Q: How does a nanobody grip a surface that mixes greasy aromatic side chains, exposed backbone and acidic loops? That is the problem posed by this site on the bacterial UPF0225 protein G3446_18985.

Target: MKTAACPCGSGSAYADCCGRFIDAQAIPETAEDLMRSRYVAYAKARTCYLSATWHPSTRPADLSPDPAIRWIGLKILSSEAGGPADSQGWVEFVARYKVQGRAHRLQERSYFLREQGRWLYVSGDFGAD

Starting nanobody: QVQLQESGGGLVQAGGSLRVSCAASGRTSDLRAMAWFRQAPGKEREFLAAMRIIGVKYYGDSVRGRFTISRDYAKNSVDLQLDGLRPEDTAVYYCAAALSTAGIRLVDSKDYWGQGTQVTVSS

In silico complex, binder last:
């Protein structure tokens, strides 16, 4: 049975991909899975999921995704560490979004930590060069 | 290479509201965050609020619930709505912006500052 494709661009249905983490009880096993799910959570305005997956040291007190931003695509460029046996990882990606009809590009290298069995987003900057 | 211009300051009675705006011009495509600070005479500069390009907002403890940061895409500005103003909110309000810096702690790494706009709250 074909269902809606996951906005993260994995090629899988949302319910079988990021929906497992956002809407159900599964926990991402890799930093990349967490990163993809957080992108989808931004696209779907799932603020509780974003806050719950944010490392406490960097978690904003007031998280309010900008409703003027429409996320239109994600491409994973690379990953460093962040596997099921790791405690830290980095994921570099390009996200595309529209604001007032104009397309924009965000490239970020995000840093993740795994604590008590859960991957958490810590920080990010734009990728090297 | 980025210029920041604050506006919207002025005189207001206690309990009133003001909206200050920060317009960015020049080479703004690499900006990752914009922030508001204030400084009263004889006091250290105080962090008020910041906004990342992805819409994530941060507030200082002293202003949480009273001040609201937002972005005006048509004017290419970041605004701070100041509600419930008190005489102790009297200060020069500064806009700051960060390029391409690592981390979420915008107060630690700012590349550009505006000239400031005066907010005066009378009793």
């Amino acid at each position: 049975m074909k269902t809606a494709a996951c906005p993260c661009g994995s090629g899988s249905a949302y319910a079988d991909c990021c929906g497992r983490f956002i809407d159900a009880q599964a926990i991402p096993e890799t930093a990349e899975d967490l990163m993809r799910s957080r992108y989808v959570a931004y696209a779907k305005a799932r603020t509780c999921y974003l806050s719950a997956t944010w490392h406490p040291s960097t978690r904003p007190a007031d998280l309010s995704p900008d409703p003027a931003i429409r996320w239109i695509g994600l491409k994973i460029l690379s990953s460093e560490a962040g596997g099921p046996a790791d405690s830290q990882g980095w994921v570099e990606f390009v996200a595309r979004y529209k604001v007032q009809g104009r397309a924009h590009r965000l490239q970020e290298r995000s840093y993740f930590l795994r604590e008590q069995g859960r991957w958490l987003y810590v920080s990010g900057d734009f990728g090297a060069d | 290479q980025v210029q920041l211009q604050e506006s919207g300051g002025g005189l207001v009675q206690a309990g009133g509201s003001l909206r200050v705006s920060c317009a960015a011009s020049g080479r703004t495509s690499d900006l990752r965050a914009m922030a508001w600070f204030r400084q009263a005479p004889g006091k250290e500069r105080e962090f008020l609020a910041a906004m990342r390009i992805i819409g994530v907002k941060y507030y200082g403890d002293s202003v949480r619930g009273r001040f609201t940061i937002s972005r005006d895409y048509a004017k290419n500005s970041v605004d701070l709505q100041l509600d419930g103003l008190r005489p102790e909110d009297t200060a020069v309000y500064y806009c700051a912006a960060a390029l391409s810096t690592a981390g979420i702690r915008l107060v630690d790494s700012k590349d550009y500052w505006g000239q400031g706009t005066q907010v005066t709250v009378s009793s």

A: It needs nonpolar contact in some places and polar partners in others. All structures and outcomes here are computed from models, not measured. Numbering runs sequentially along each chain, not by an antibody scheme, and mutations always refer to the binder.

Q: The first step is I54T+V56P, in CDR2. I54 lies against target Y42 and W71, and V56 against target Y42, W54, P60 and L63. What happens?

A: Predicted affinity is much higher, and both mutations enter the parent sequence. The nonpolar contacts survive, while T54 adds a hydrogen bond to target Y42 and a backbone bond with target D66. Threonine's hydroxyl and proline's rigidity may both help.

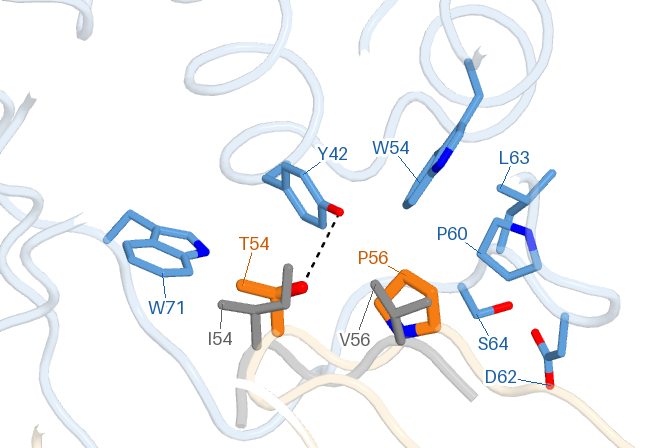
I54T and V56P near target Y42, W54, L63 and W71, with old side chains gray, new ones orange and target residues blue. These views use one predicted model apiece and draw its polar contacts as dashes; only those that persist from model to model count as bonds in the text.

Q: Next is R27V+D30Y+Y58L. R27 has no steady partner, D30 touches target F126, and Y58 covers target T58, R59 and P60, hydrogen-bonding to that T58's backbone.

A: This ranks far worse. V27 finds no partner and Y30 still meets target F126, but L58 only grazes target A61. Losing the tyrosine's contacts may contribute, as may a lost salt bridge between binder K57 and target D62.

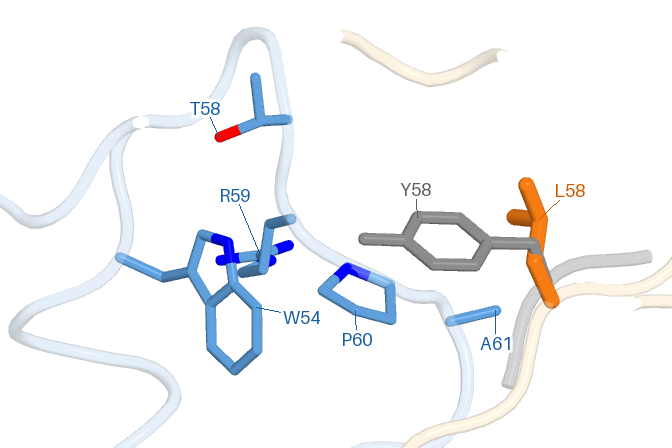
Y58L beside target T58, R59, P60 and A61.

Q: What about L99Y+T101L in CDR3? L99 bonds backbone to backbone with target F126, as T101 does with target G124, to which it makes a further hydrogen bond.

A: The pair is predicted to impair binding. L101 reaches target F126 but keeps only the backbone pairing with G124, and Y99 loses its backbone bond. Looser pairing with this target strand is a plausible cause.

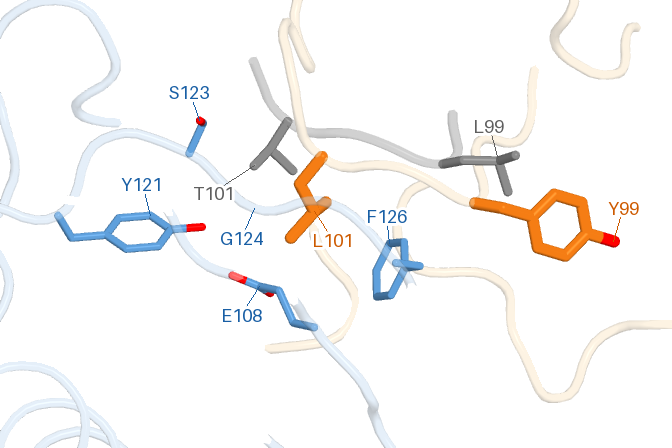
L99Y and T101L near target G124 and F126.

Q: And K57R+T101R? K57 has backbone bonds with target A61 and D62 and a salt bridge to D62, while T101 holds target G124.

A: The design ranks far worse. The model cannot place it reliably, so there are no contacts to explain why.

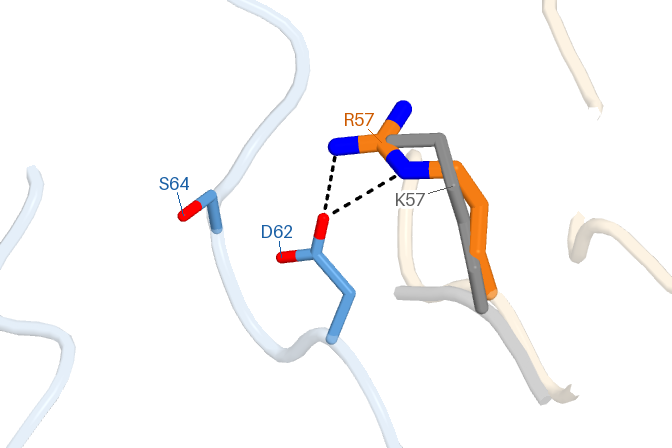
K57R near target D62 and S64.

Q: Then comes R32Y+L99R+I104V. R32, in CDR1, touches target L106, D125 and F126, bonds to the Q107 backbone and forms a salt bridge with E108. L99 pairs with target F126, and I104 has no steady contact.

A: Predicted affinity is lower. Y32 keeps much of the arginine's footprint, though binder R52 takes over target E108. V104 stays unengaged. R99 loses the backbone bond to target F126, which again may matter.

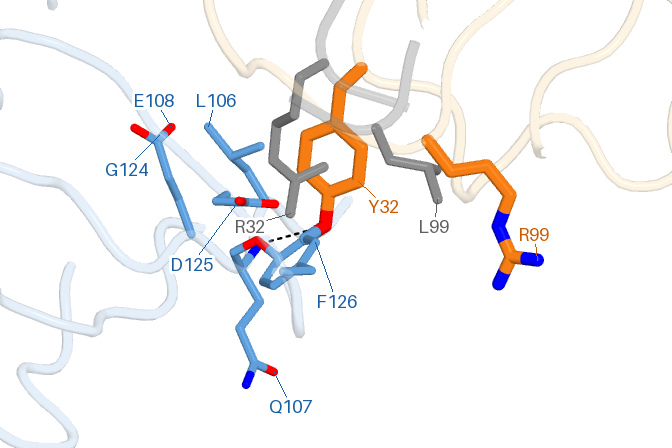
R32Y and L99R near target L106, Q107, E108 and F126.

Q: How does P56L+T101N fare? P56 nestles among target Y42, W54, P60 and L63, and T101 bonds to target G124.

A: It ranks far worse, with no trustworthy binding geometry. The cause is unclear, though both unplaceable designs so far replace T101.

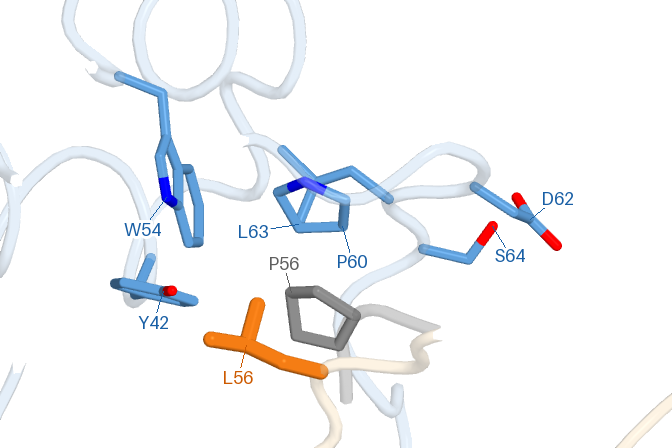
P56L among target Y42, W54, P60 and L63.

Q: Now L31R+L99R+A102R. L31 has no steady partner, L99 pairs with the target F126 backbone, and A102 brushes target S123.

A: These are predicted to improve binding, and all join the parent sequence. R102 forms a salt bridge with target D125, which also gains a hydrogen bond from binder S100. R99 keeps the backbone pairing this time, and R31 makes no lasting contact. Engaging the aspartate is the likeliest benefit, though no mutation is isolated.

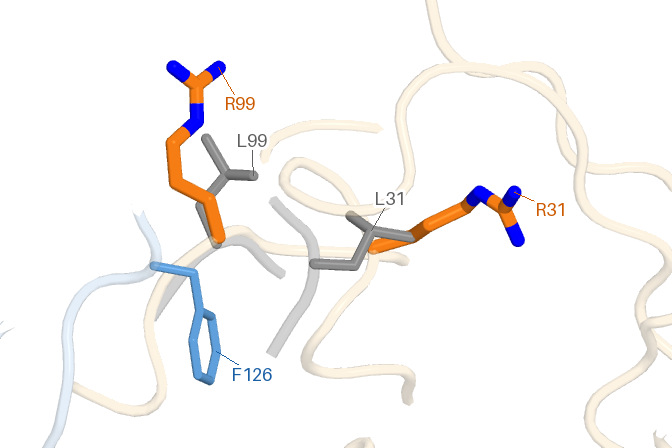
L31R and L99R with target F126.

Q: What of R32F+P56L+T101L? R32 now touches target L106 and F126, bonds to the R105 backbone and bridges to D129. P56 sits in its nonpolar patch, and T101 meets target G124 and F126.

A: Predicted affinity is about the same, so the parent sequence stays. F32 only skims target F126, L56 extends to target S64 and P65, and L101 retains the backbone pairing with target G124. Leucine seems tolerable at 56 and 101, although gains and losses could cancel.

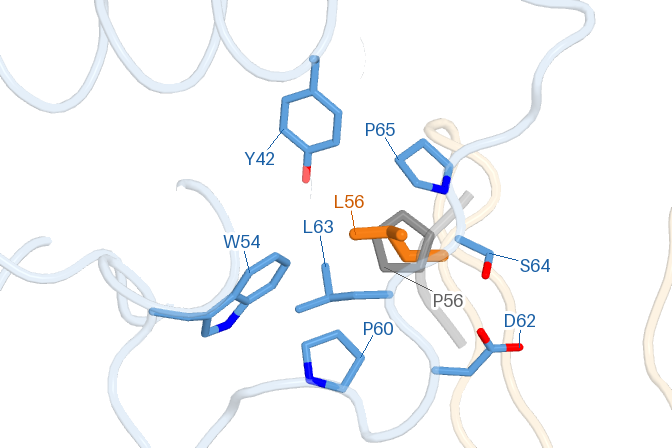
P56L with target Y42, W54, P60, L63, S64 and P65.

Q: The next step is I53V+Y58E. I53 rests on target L106, and Y58 on target P60.

A: The ranking hardly moves, and neither is kept. V53 shifts to target Y97, while E58 makes only glancing contact with target P60 and A61. The tyrosine appears dispensable here, unless new bonds from the binder's N-terminus to target D129 compensate.

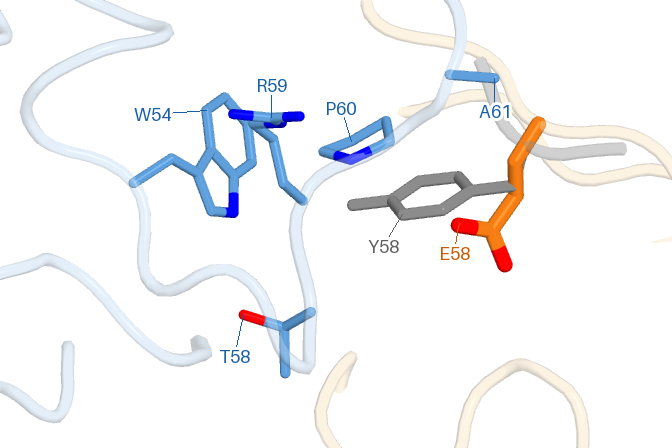
Y58E beside target T58, P60 and A61.

Q: And T54M+G55H? T54 lies against target Y42 and W71, and G55 just brushes target S64.

A: This ranks far worse, and the model settles on no reliable arrangement. Larger side chains might crowd this part of CDR2, but there are no contacts to confirm it.

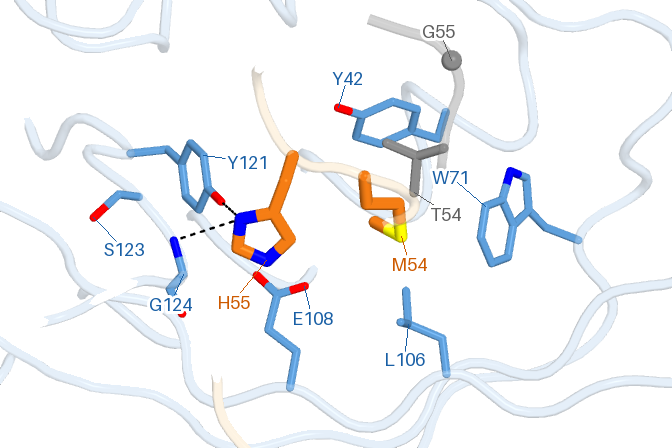
T54M and G55H with target Y42, W71 and Y121.

Q: What does R32D+S100Y do? R32 engages target R105, L106, F126 and D129. S100 hydrogen-bonds to target D125 and the G124 backbone.

A: Predicted affinity is much lower. D32 brings its negative charge close to target E108. Y100 leans on target S123 without the serine's hydrogen bonds, and binder R99 loses its backbone pairing. Repulsion and lost bonds probably both contribute.

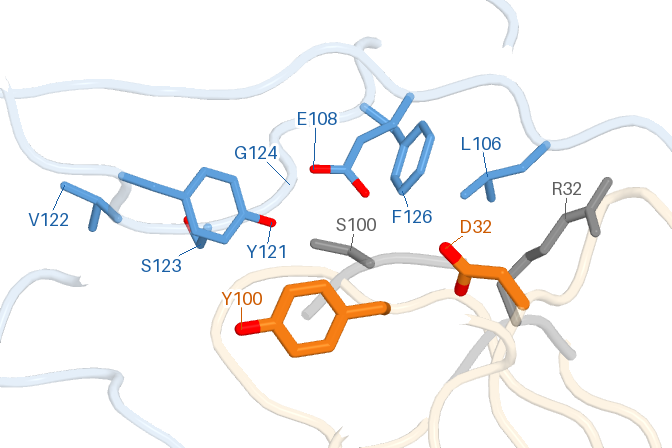
R32D and S100Y near target L106, E108 and S123.

Q: Consider R32Y+R52L. R32 has those same partners, while R52 touches target W54, hydrogen-bonds to Y121 and forms a salt bridge with E108.

A: The pair ranks better and is carried forward. Y32 only grazes target F126, and L52 keeps just target W54. Elsewhere, binder D30 gains target Y97 and H104, and binder I53 gains target F126. Perhaps the loops settle better without two long charged side chains, but the contacts do not clearly explain the gain.

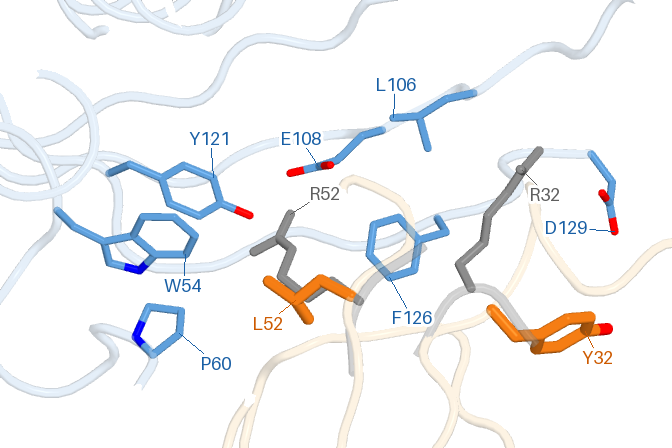
R32Y and R52L near target W54, E108, Y121 and F126.

Q: Next, R31L+G55A+Y58E. R31 lightly touches target F126 and D129, G55 skims target S64, P65 and D66, and Y58 contacts target T58 and P60.

A: The design ranks far worse. L31 and E58 have no steady partners, and A55 makes only faint contacts around the same loop. Since Y58E was tolerated earlier, suspicion falls partly on replacing the glycine, which may allow a tight fit or an unusual backbone turn.

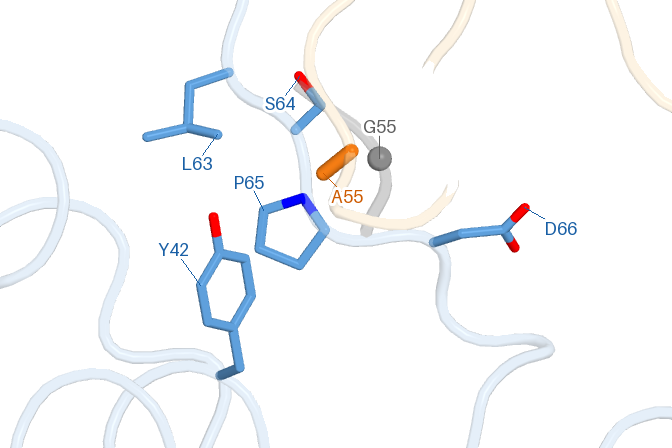
G55A near target Y42, L63, S64, P65 and D66.

Q: How about K57R+R99S? K57 holds target A61 and D62. R99 pairs with the target F126 backbone and bridges to D129.

A: Predicted affinity is essentially unchanged, and the parent sequence stands. R57 reproduces the lysine's bonds, and S99 keeps the backbone pairing without the salt bridge. This suggests that backbone matters more than charge at 99, and that T101R was the likelier problem in K57R+T101R.

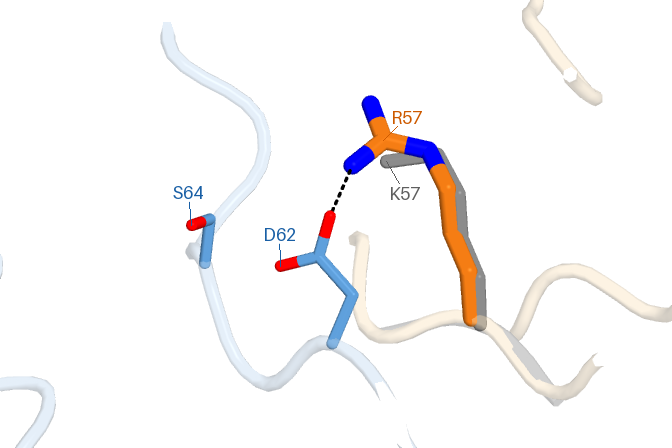
K57R beside target D62 and S64.

Q: What happens with M51T+G55L+T101K? M51 brushes target D66, G55 skims target S64 through D66, and T101 meets target G124 and F126.

A: The combination ranks far worse, despite new contacts. K101 keeps the backbone pairing and reaches target E108 and Y121, while T51 has no steady partner. L55 lies on target W54 and P60, and binder L52 loses that tryptophan, hinting that CDR2 is displaced.

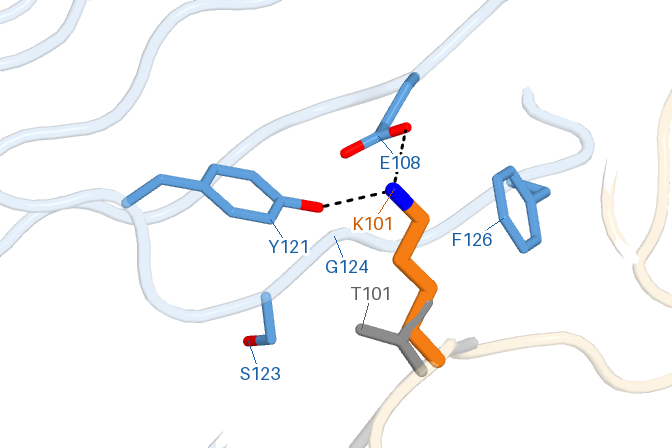
T101K near target E108, Y121, G124 and F126.

Q: Which design comes out best overall?

A: The one carrying L31R+R32Y+R52L+I54T+V56P+L99R+A102R. It ranks far better than the start, and its interface is modelled with confidence.

Final nanobody: QVQLQESGGGLVQAGGSLRVSCAASGRTSDRYAMAWFRQAPGKEREFLAAMLITGPKYYGDSVRGRFTISRDYAKNSVDLQLDGLRPEDTAVYYCAAARSTRGIRLVDSKDYWGQGTQVTVSS

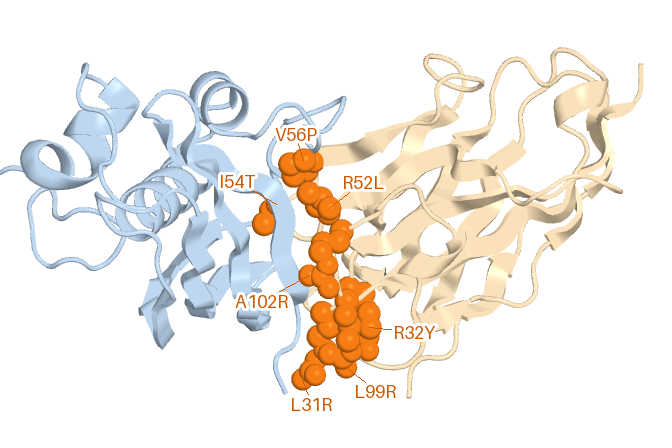
The whole final complex, with the target pale blue, the binder pale orange and side chains that differ from the start as orange spheres.

Q: So what does this target want from a binder?

A: In CDR2, the predictions favor threonine at 54 to bond with target Y42, and a nonpolar residue at 56, proline or possibly leucine, against target Y42, W54, P60 and L63. Lysine or arginine at 57 suits target D62. Nonpolar L52 and I53 cover target W54, L106 and F126, and tyrosine is the safest choice at 58.

In CDR3, they favor backbone pairing from 99 and 101 to target F126 and G124, with serine at 100 and arginine at 102 engaging target D125. Binder R27 and D30 add hydrogen bonds to target H104, and framework Y73 bonds to target D66.

The predictions argue against replacing G55, putting an acid at 32 near target E108, or placing a bulky ring at 100 or a positive charge at 101. Those mutations always came with others, so each warning is an inference.